Scientist: The target is a ParB/Sulfiredoxin domain-containing protein from Deminuibacter soli: MHITKLLDAGVALTPSQAKLCIPIINRLYIKMANGIKFASITVDGDVISNGHHRYIASLLAEYEIGKVPGVVSKNVVIGWESVVFEEEEWEEPDQIHEFNVQDAAESGISLEIIMGLLK
The starting design is a 71-residue minibinder: SETERELAEIRRLARRAKRLIRQGADEEARRVAEEAFRRYEELAARVGGSPKSIIRLKFQLVMLELLLFNR

Predicted starting complex, target first:
Amino acid sequence: MHITKLLDAGVALTPSQAKLCIPIINRLYIKMANGIKFASITVDGDVISNGHHRYIASLLAEYEIGKVPGVVSKNVVIGWESVVFEEEEWEEPDQIHEFNVQDAAESGISLEIIMGLLK
Amino acid sequence: SETERELAEIRRLARRAKRLIRQGADEEARRVAEEAFRRYEELAARVGGSPKSIIRLKFQLVMLELLLFNR
């Protein structure tokens, strides 16, 4: 099944963020599927405190994302059914480029290759 | 090739589903997206999930699923 069944599974983490950006998820997914590694997300119990985009991308890529303790700054418990996945891009082109530069530096994969993956 | 033809067909369904979403025809969009996903699963089972075109197609279909998730 699709991502919706994975999120409905009883073992899935729960969100603390009402909106997520589809373009960001896409970039993380493609990078994970091509061997780029990402830092652990933070969780407060079963609630994601930081790293929602990485979590969703990891499910799509079948990438084992690390989890470390964090603190949810709001007592907001929401279900995935309340999350809005937005088609509009949140990041500016220079932010996207800087993330690609960081990924290249950390992975040893050339910036040119990373940029080609995202085309 | 047969694989390239099937990829094209699945992409066509995905574009149709996206047009339906933009038109507010959510139920029909969901049905079209489900058919596209079914054909994707069959294709990926036959050719594997590793080719770049298959990976990108998977995300295109998941994007439709995410757009329809709250509709």
Where do they meet?

Colleague: Mostly along binder helix 3. Its F59, V62, L66 and F69 cover a largely hydrophobic target surface that includes I3, I22, Y29, L60 and F85, with hydrogen bonds to the target backbone around it. All structures and binding effects here come from computation, not measurement.

Scientist: Can the N70D variant out-bind the starting design?

Colleague: No, it is predicted to fall short. Binder N70 hydrogen-bonds to the backbone of target E81 and V83, while the variant has no reliable placement. Aspartate cannot donate hydrogen bonds as the amide does, and target E81 may repel it.

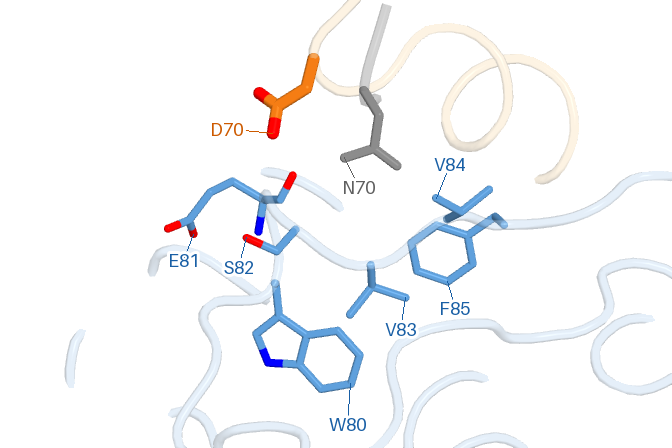
N70D overlaid on the earlier pose near target E81 and V83, with the old side chain gray, the new one orange and target residues blue. Throughout, dashed lines are the polar contacts of just the one model drawn; the description keeps to bonds found in a majority of the models.

Scientist: Would L67K be a stronger or a weaker candidate?

Colleague: Weaker, the prediction suggests. Leucine rests against target I22, and with lysine the binding mode becomes uncertain. A charge probably suits that hydrophobic contact poorly.

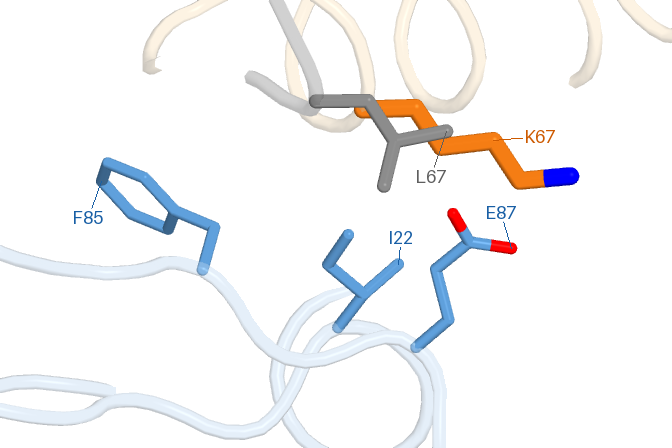
L67K near target I22, F85 and E87.

Scientist: How does F37W alter recognition of the target?

Colleague: Predicted recognition improves, making this the best design so far. On binder helix 2, phenylalanine touches target H2, yet tryptophan makes no consistent target contact, so the contacts don't explain the gain.

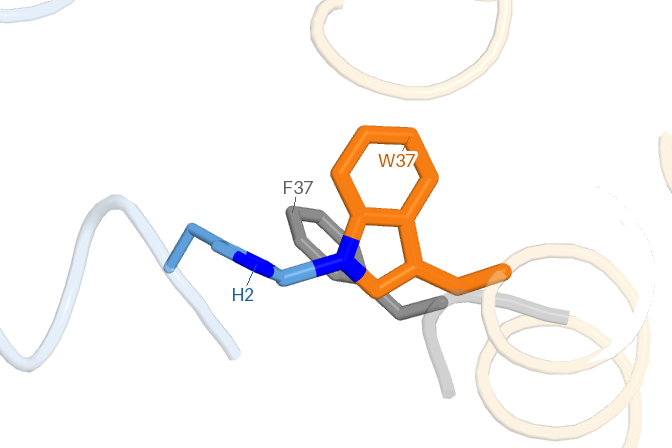
F37W beside target H2.

Scientist: Does R56F leave binding intact?

Colleague: No, it impairs predicted binding. Arginine on helix 3 hydrogen-bonds to the backbone of target G116 and K119. Phenylalanine cannot, and lies against target T4 and L7 in a different pose. The lost bonds may help position the helix.

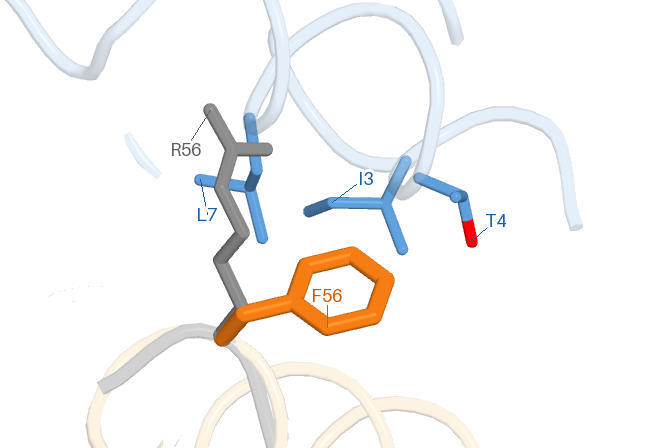
R56F near target I3, T4 and L7, with the old binder overlaid on the new pose.

Scientist: Evaluate F69S: better binder, worse or equivalent?

Colleague: Far worse, by prediction. The ring, late in helix 3, contacts target I3, T4, L7, W80 and F85. With serine, no dependable pose emerges, probably because it is too short to reach across that patch.

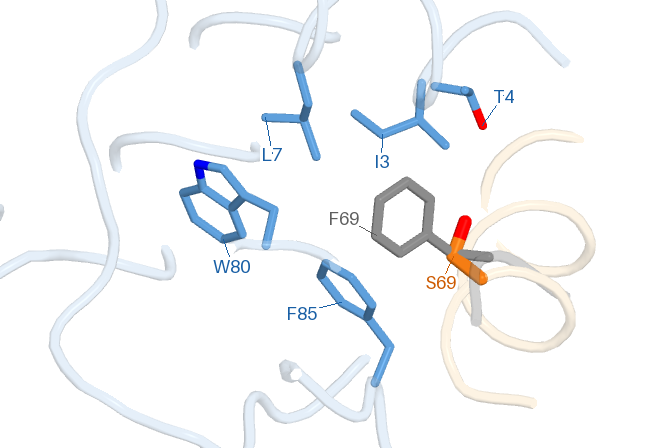
F69S overlaid on the earlier pose near target L7, W80 and F85.

Scientist: Can W37M out-bind the best design so far?

Colleague: No, it is expected to fall far short. Tryptophan has no stable target contact to lose, yet methionine leaves the complex uncertain. Since phenylalanine also supports a pose, an aromatic ring may help organise the binder here.

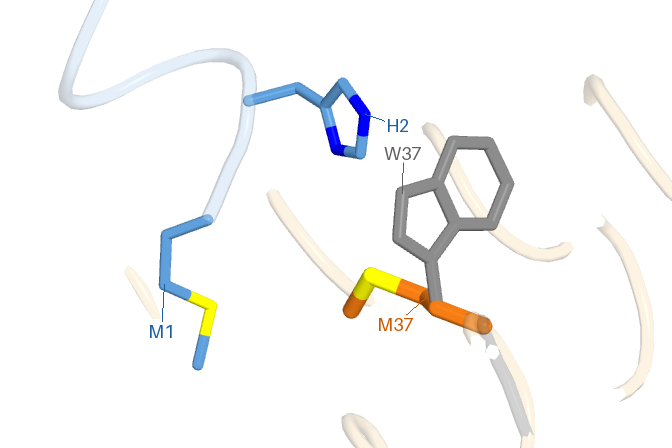
W37M overlaid on the earlier pose near target M1 and H2.

Scientist: Would K58F be stronger or weaker?

Colleague: Weaker, it seems from the model. Lysine on helix 3 only grazes target Y29, whereas phenylalanine presses against target M1 and Y29, and binder F59 gains target N26. But binder V62 and M63 lose target Y29, and binder R56 loses its bond to target G116. The ring may gain contact at its neighbours' expense.

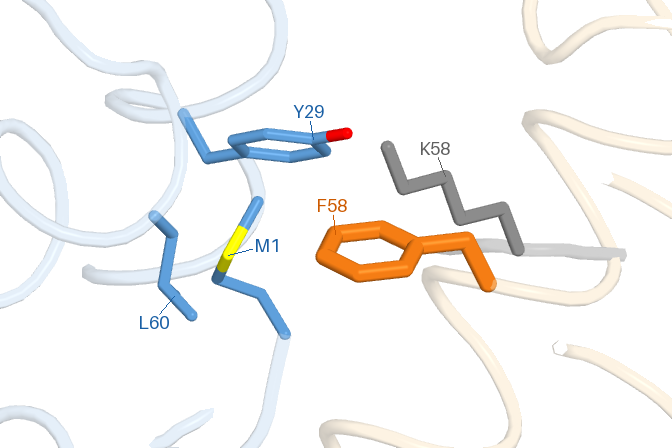
K58F among target M1, Y29 and L60.

Scientist: What does F69R do to recognition?

Colleague: It improves in the prediction, and the mutation is kept. Arginine gives up most of the ring's hydrophobic contacts but retains target F85 and hydrogen-bonds to the backbone of target W80. Binder I55 gains target Y29 and A33, while binder F59, V62 and M63 each lose a contact. Unlike serine, arginine can plausibly both pack and reach a polar partner.

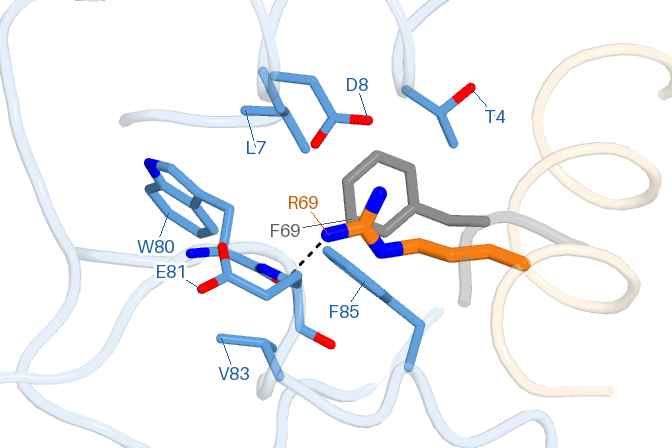
F69R near target D8, W80 and F85.

Scientist: Does binding survive R69I intact?

Colleague: No, modelled binding suffers. The bond to target W80 and the contact with F85 disappear, and in a changed pose isoleucine merely brushes target I22 and N26. Hydrophobicity alone seems insufficient here; reach may matter more.

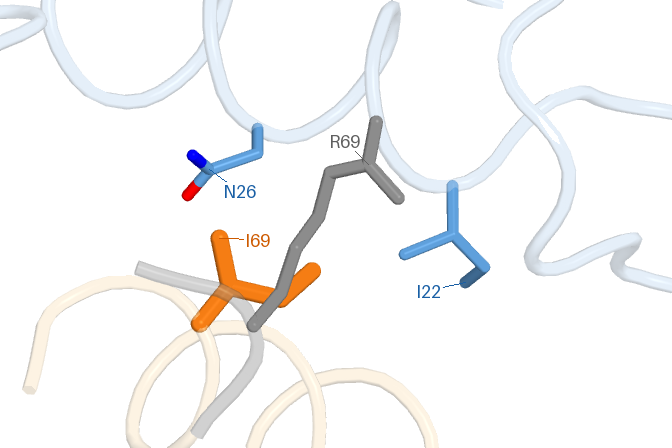
R69I near target I22 and N26, with the old binder overlaid on the new pose.

Scientist: How does K52Q rate: better, worse or equivalent?

Colleague: A better predicted binder, and now the best design so far. At the start of helix 3, lysine hardly meets target L117. Glutamine lies against it and hydrogen-bonds to target N34, an amide pairing that may secure this end.

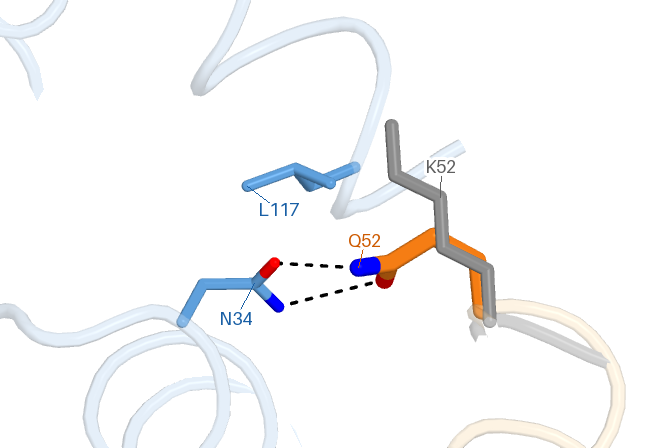
K52Q with target N34 and L117.

Scientist: Can D26L, G49K and R56K together out-bind that design?

Colleague: Yes, they are predicted to, and all three carry forward. In a binder loop, K49 forms a salt bridge with target E62, where glycine makes no lasting contact. Binder K56 keeps arginine's backbone bonds to target L117 and K119 but drops G116. Position 26, on helix 2, has no regular target contact either way. The salt bridge could help, but no mutation can be credited alone.

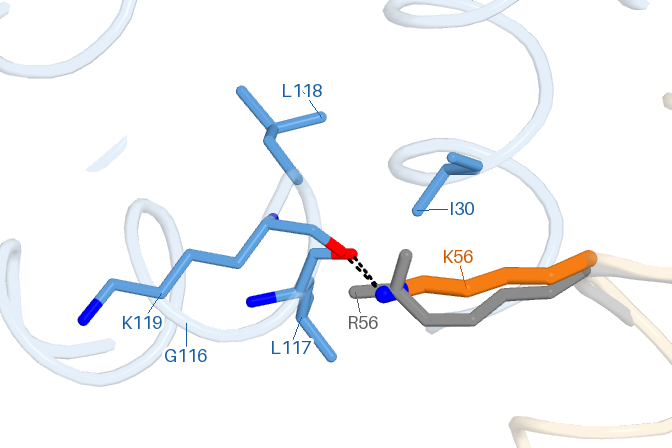
R56K near target G116, L117 and K119.

Scientist: Is E34S a stronger or a weaker candidate?

Colleague: Neither; it is computed to be about equivalent and isn't kept. Both side chains at this helix 2 position lack consistent target contacts, which may explain the tolerance. Binder R69 picks up target F85, without evident benefit.

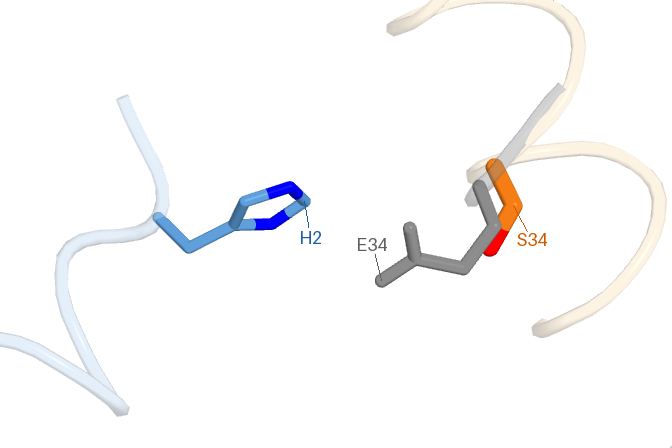
E34S near target H2.

Scientist: How do K58L, E65R and L66M together alter recognition?

Colleague: Predicted recognition worsens, and the pose changes. Beforehand, binder K58 contacts target Y29 and bonds to the L60 backbone, binder E65 hydrogen-bonds to target I3 and T4, and binder L66 sits against target I3, I22 and F85. Afterwards, the leucine meets target W80 and F85, the arginine forms a salt bridge with target E87, and the methionine lies by target Y29 and L60. These contacts apparently don't compensate, though the mutations' effects can't be separated.

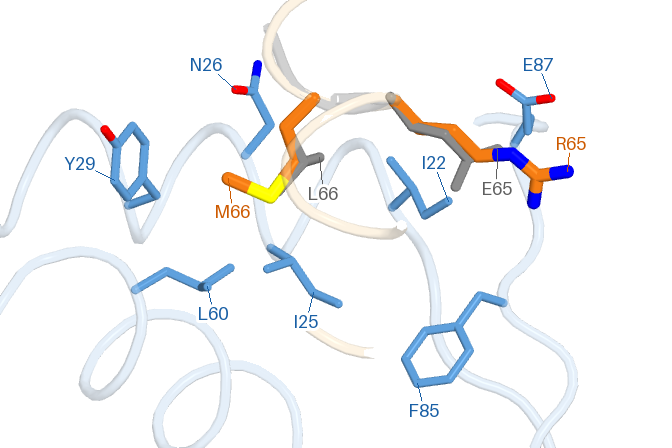
E65R and L66M near target I22, Y29 and E87, with the old binder overlaid on the new pose.

Scientist: Do I55F, M63F and E65V together leave binding intact?

Colleague: No, they severely impair predicted binding, leaving no trustworthy pose. Binder I55 normally contacts target Y29 and A33, and binder M63 touches target I22. Valine cannot make glutamate's hydrogen bonds to target I3 and T4, and the two rings may crowd the interface, but the cause isn't isolated.

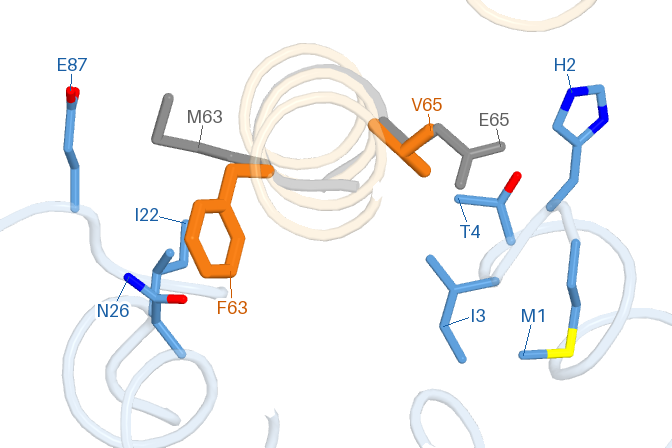
E65V and M63F overlaid on the earlier pose near target I3, T4 and I22.

Scientist: And M63W: better, worse or equivalent?

Colleague: About equivalent in the model, so methionine stays. Tryptophan keeps target I22, adds P23 and N26, and hydrogen-bonds to target E87, while binder L67 loses target I22. There seems to be room for a ring, but no net gain.

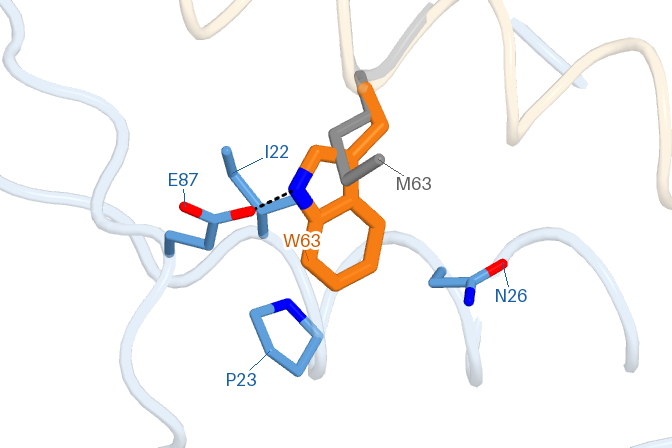
M63W with target I22, P23, N26 and E87.

Scientist: Can L66F out-bind the best design so far?

Colleague: No, it roughly ties in the prediction, so leucine remains. Phenylalanine retains target I3, I22 and F85 and adds I25. Binder R69 gains a backbone bond to target W80, but binder L67 again loses target I22. Either hydrophobic side chain appears to fill this spot adequately.

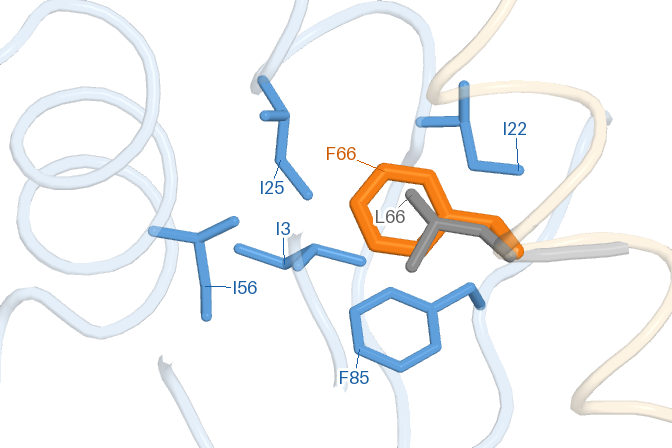
L66F among target I3, I22, I25 and F85.

Scientist: Would Q52K, I55M and K56Q together be stronger or weaker?

Colleague: Far weaker, the prediction says. Binder position 52 trades its bond to target N34 for one to the G116 backbone, and touches L117. Methionine only skims target Y29 and A33, losing isoleucine's packing and the backbone bond to Y29. Binder Q56 holds target K119 but not L117, and binder W37 loses a contact with target M1. This end of helix 3 probably loosens. Q52K reverses an earlier gain, but its share of the loss is unknown.

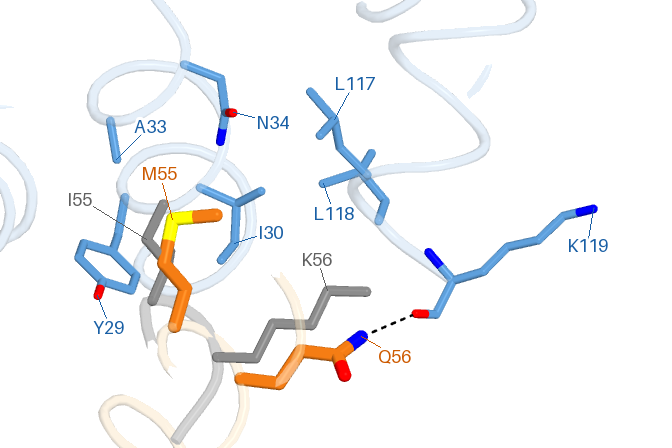
I55M and K56Q near target Y29, A33, L117 and K119.

Scientist: Which design comes out best overall?

Colleague: The one carrying D26L, F37W, G49K, K52Q, R56K and F69R: SETERELAEIRRLARRAKRLIRQGALEEARRVAEEAWRRYEELAARVGKSPQSIIKLKFQLVMLELLLRNR
Its predicted binding is far better than the starting design's, with a confidently modelled interface. Here binder W37 rests on target M1 and H2, and binder R69 touches target T4 and forms a salt bridge with D8.

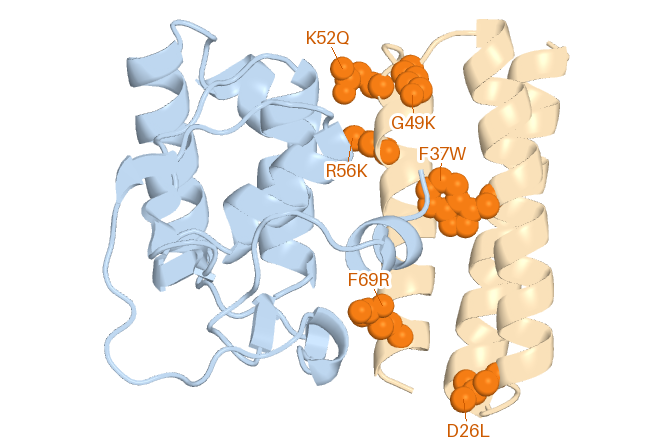
The final complex, with the target pale blue, the binder pale orange and side chains that differ from the start as orange spheres.

Scientist: So what does this target want from a binder?

Colleague: The predictions favor a hydrophobic face on helix 3, with binder I55, F59, V62, M63, L66 and L67 covering target I3, I22, Y29, L60 and F85. Around it, they favor hydrogen-bonding side chains: glutamine at binder position 52, lysine or arginine at 56, lysine at 58, asparagine at 70 and arginine at 69. Binder E65 and K49 also make polar contacts, though neither is changed alone. Position 37 prefers an aromatic ring, especially tryptophan.

They disfavor lysine at 67, aspartate at 70, phenylalanine at 56 or 58, methionine at 37, and serine or isoleucine at 69. Larger rings at 63 or 66 add contacts without improving predicted binding.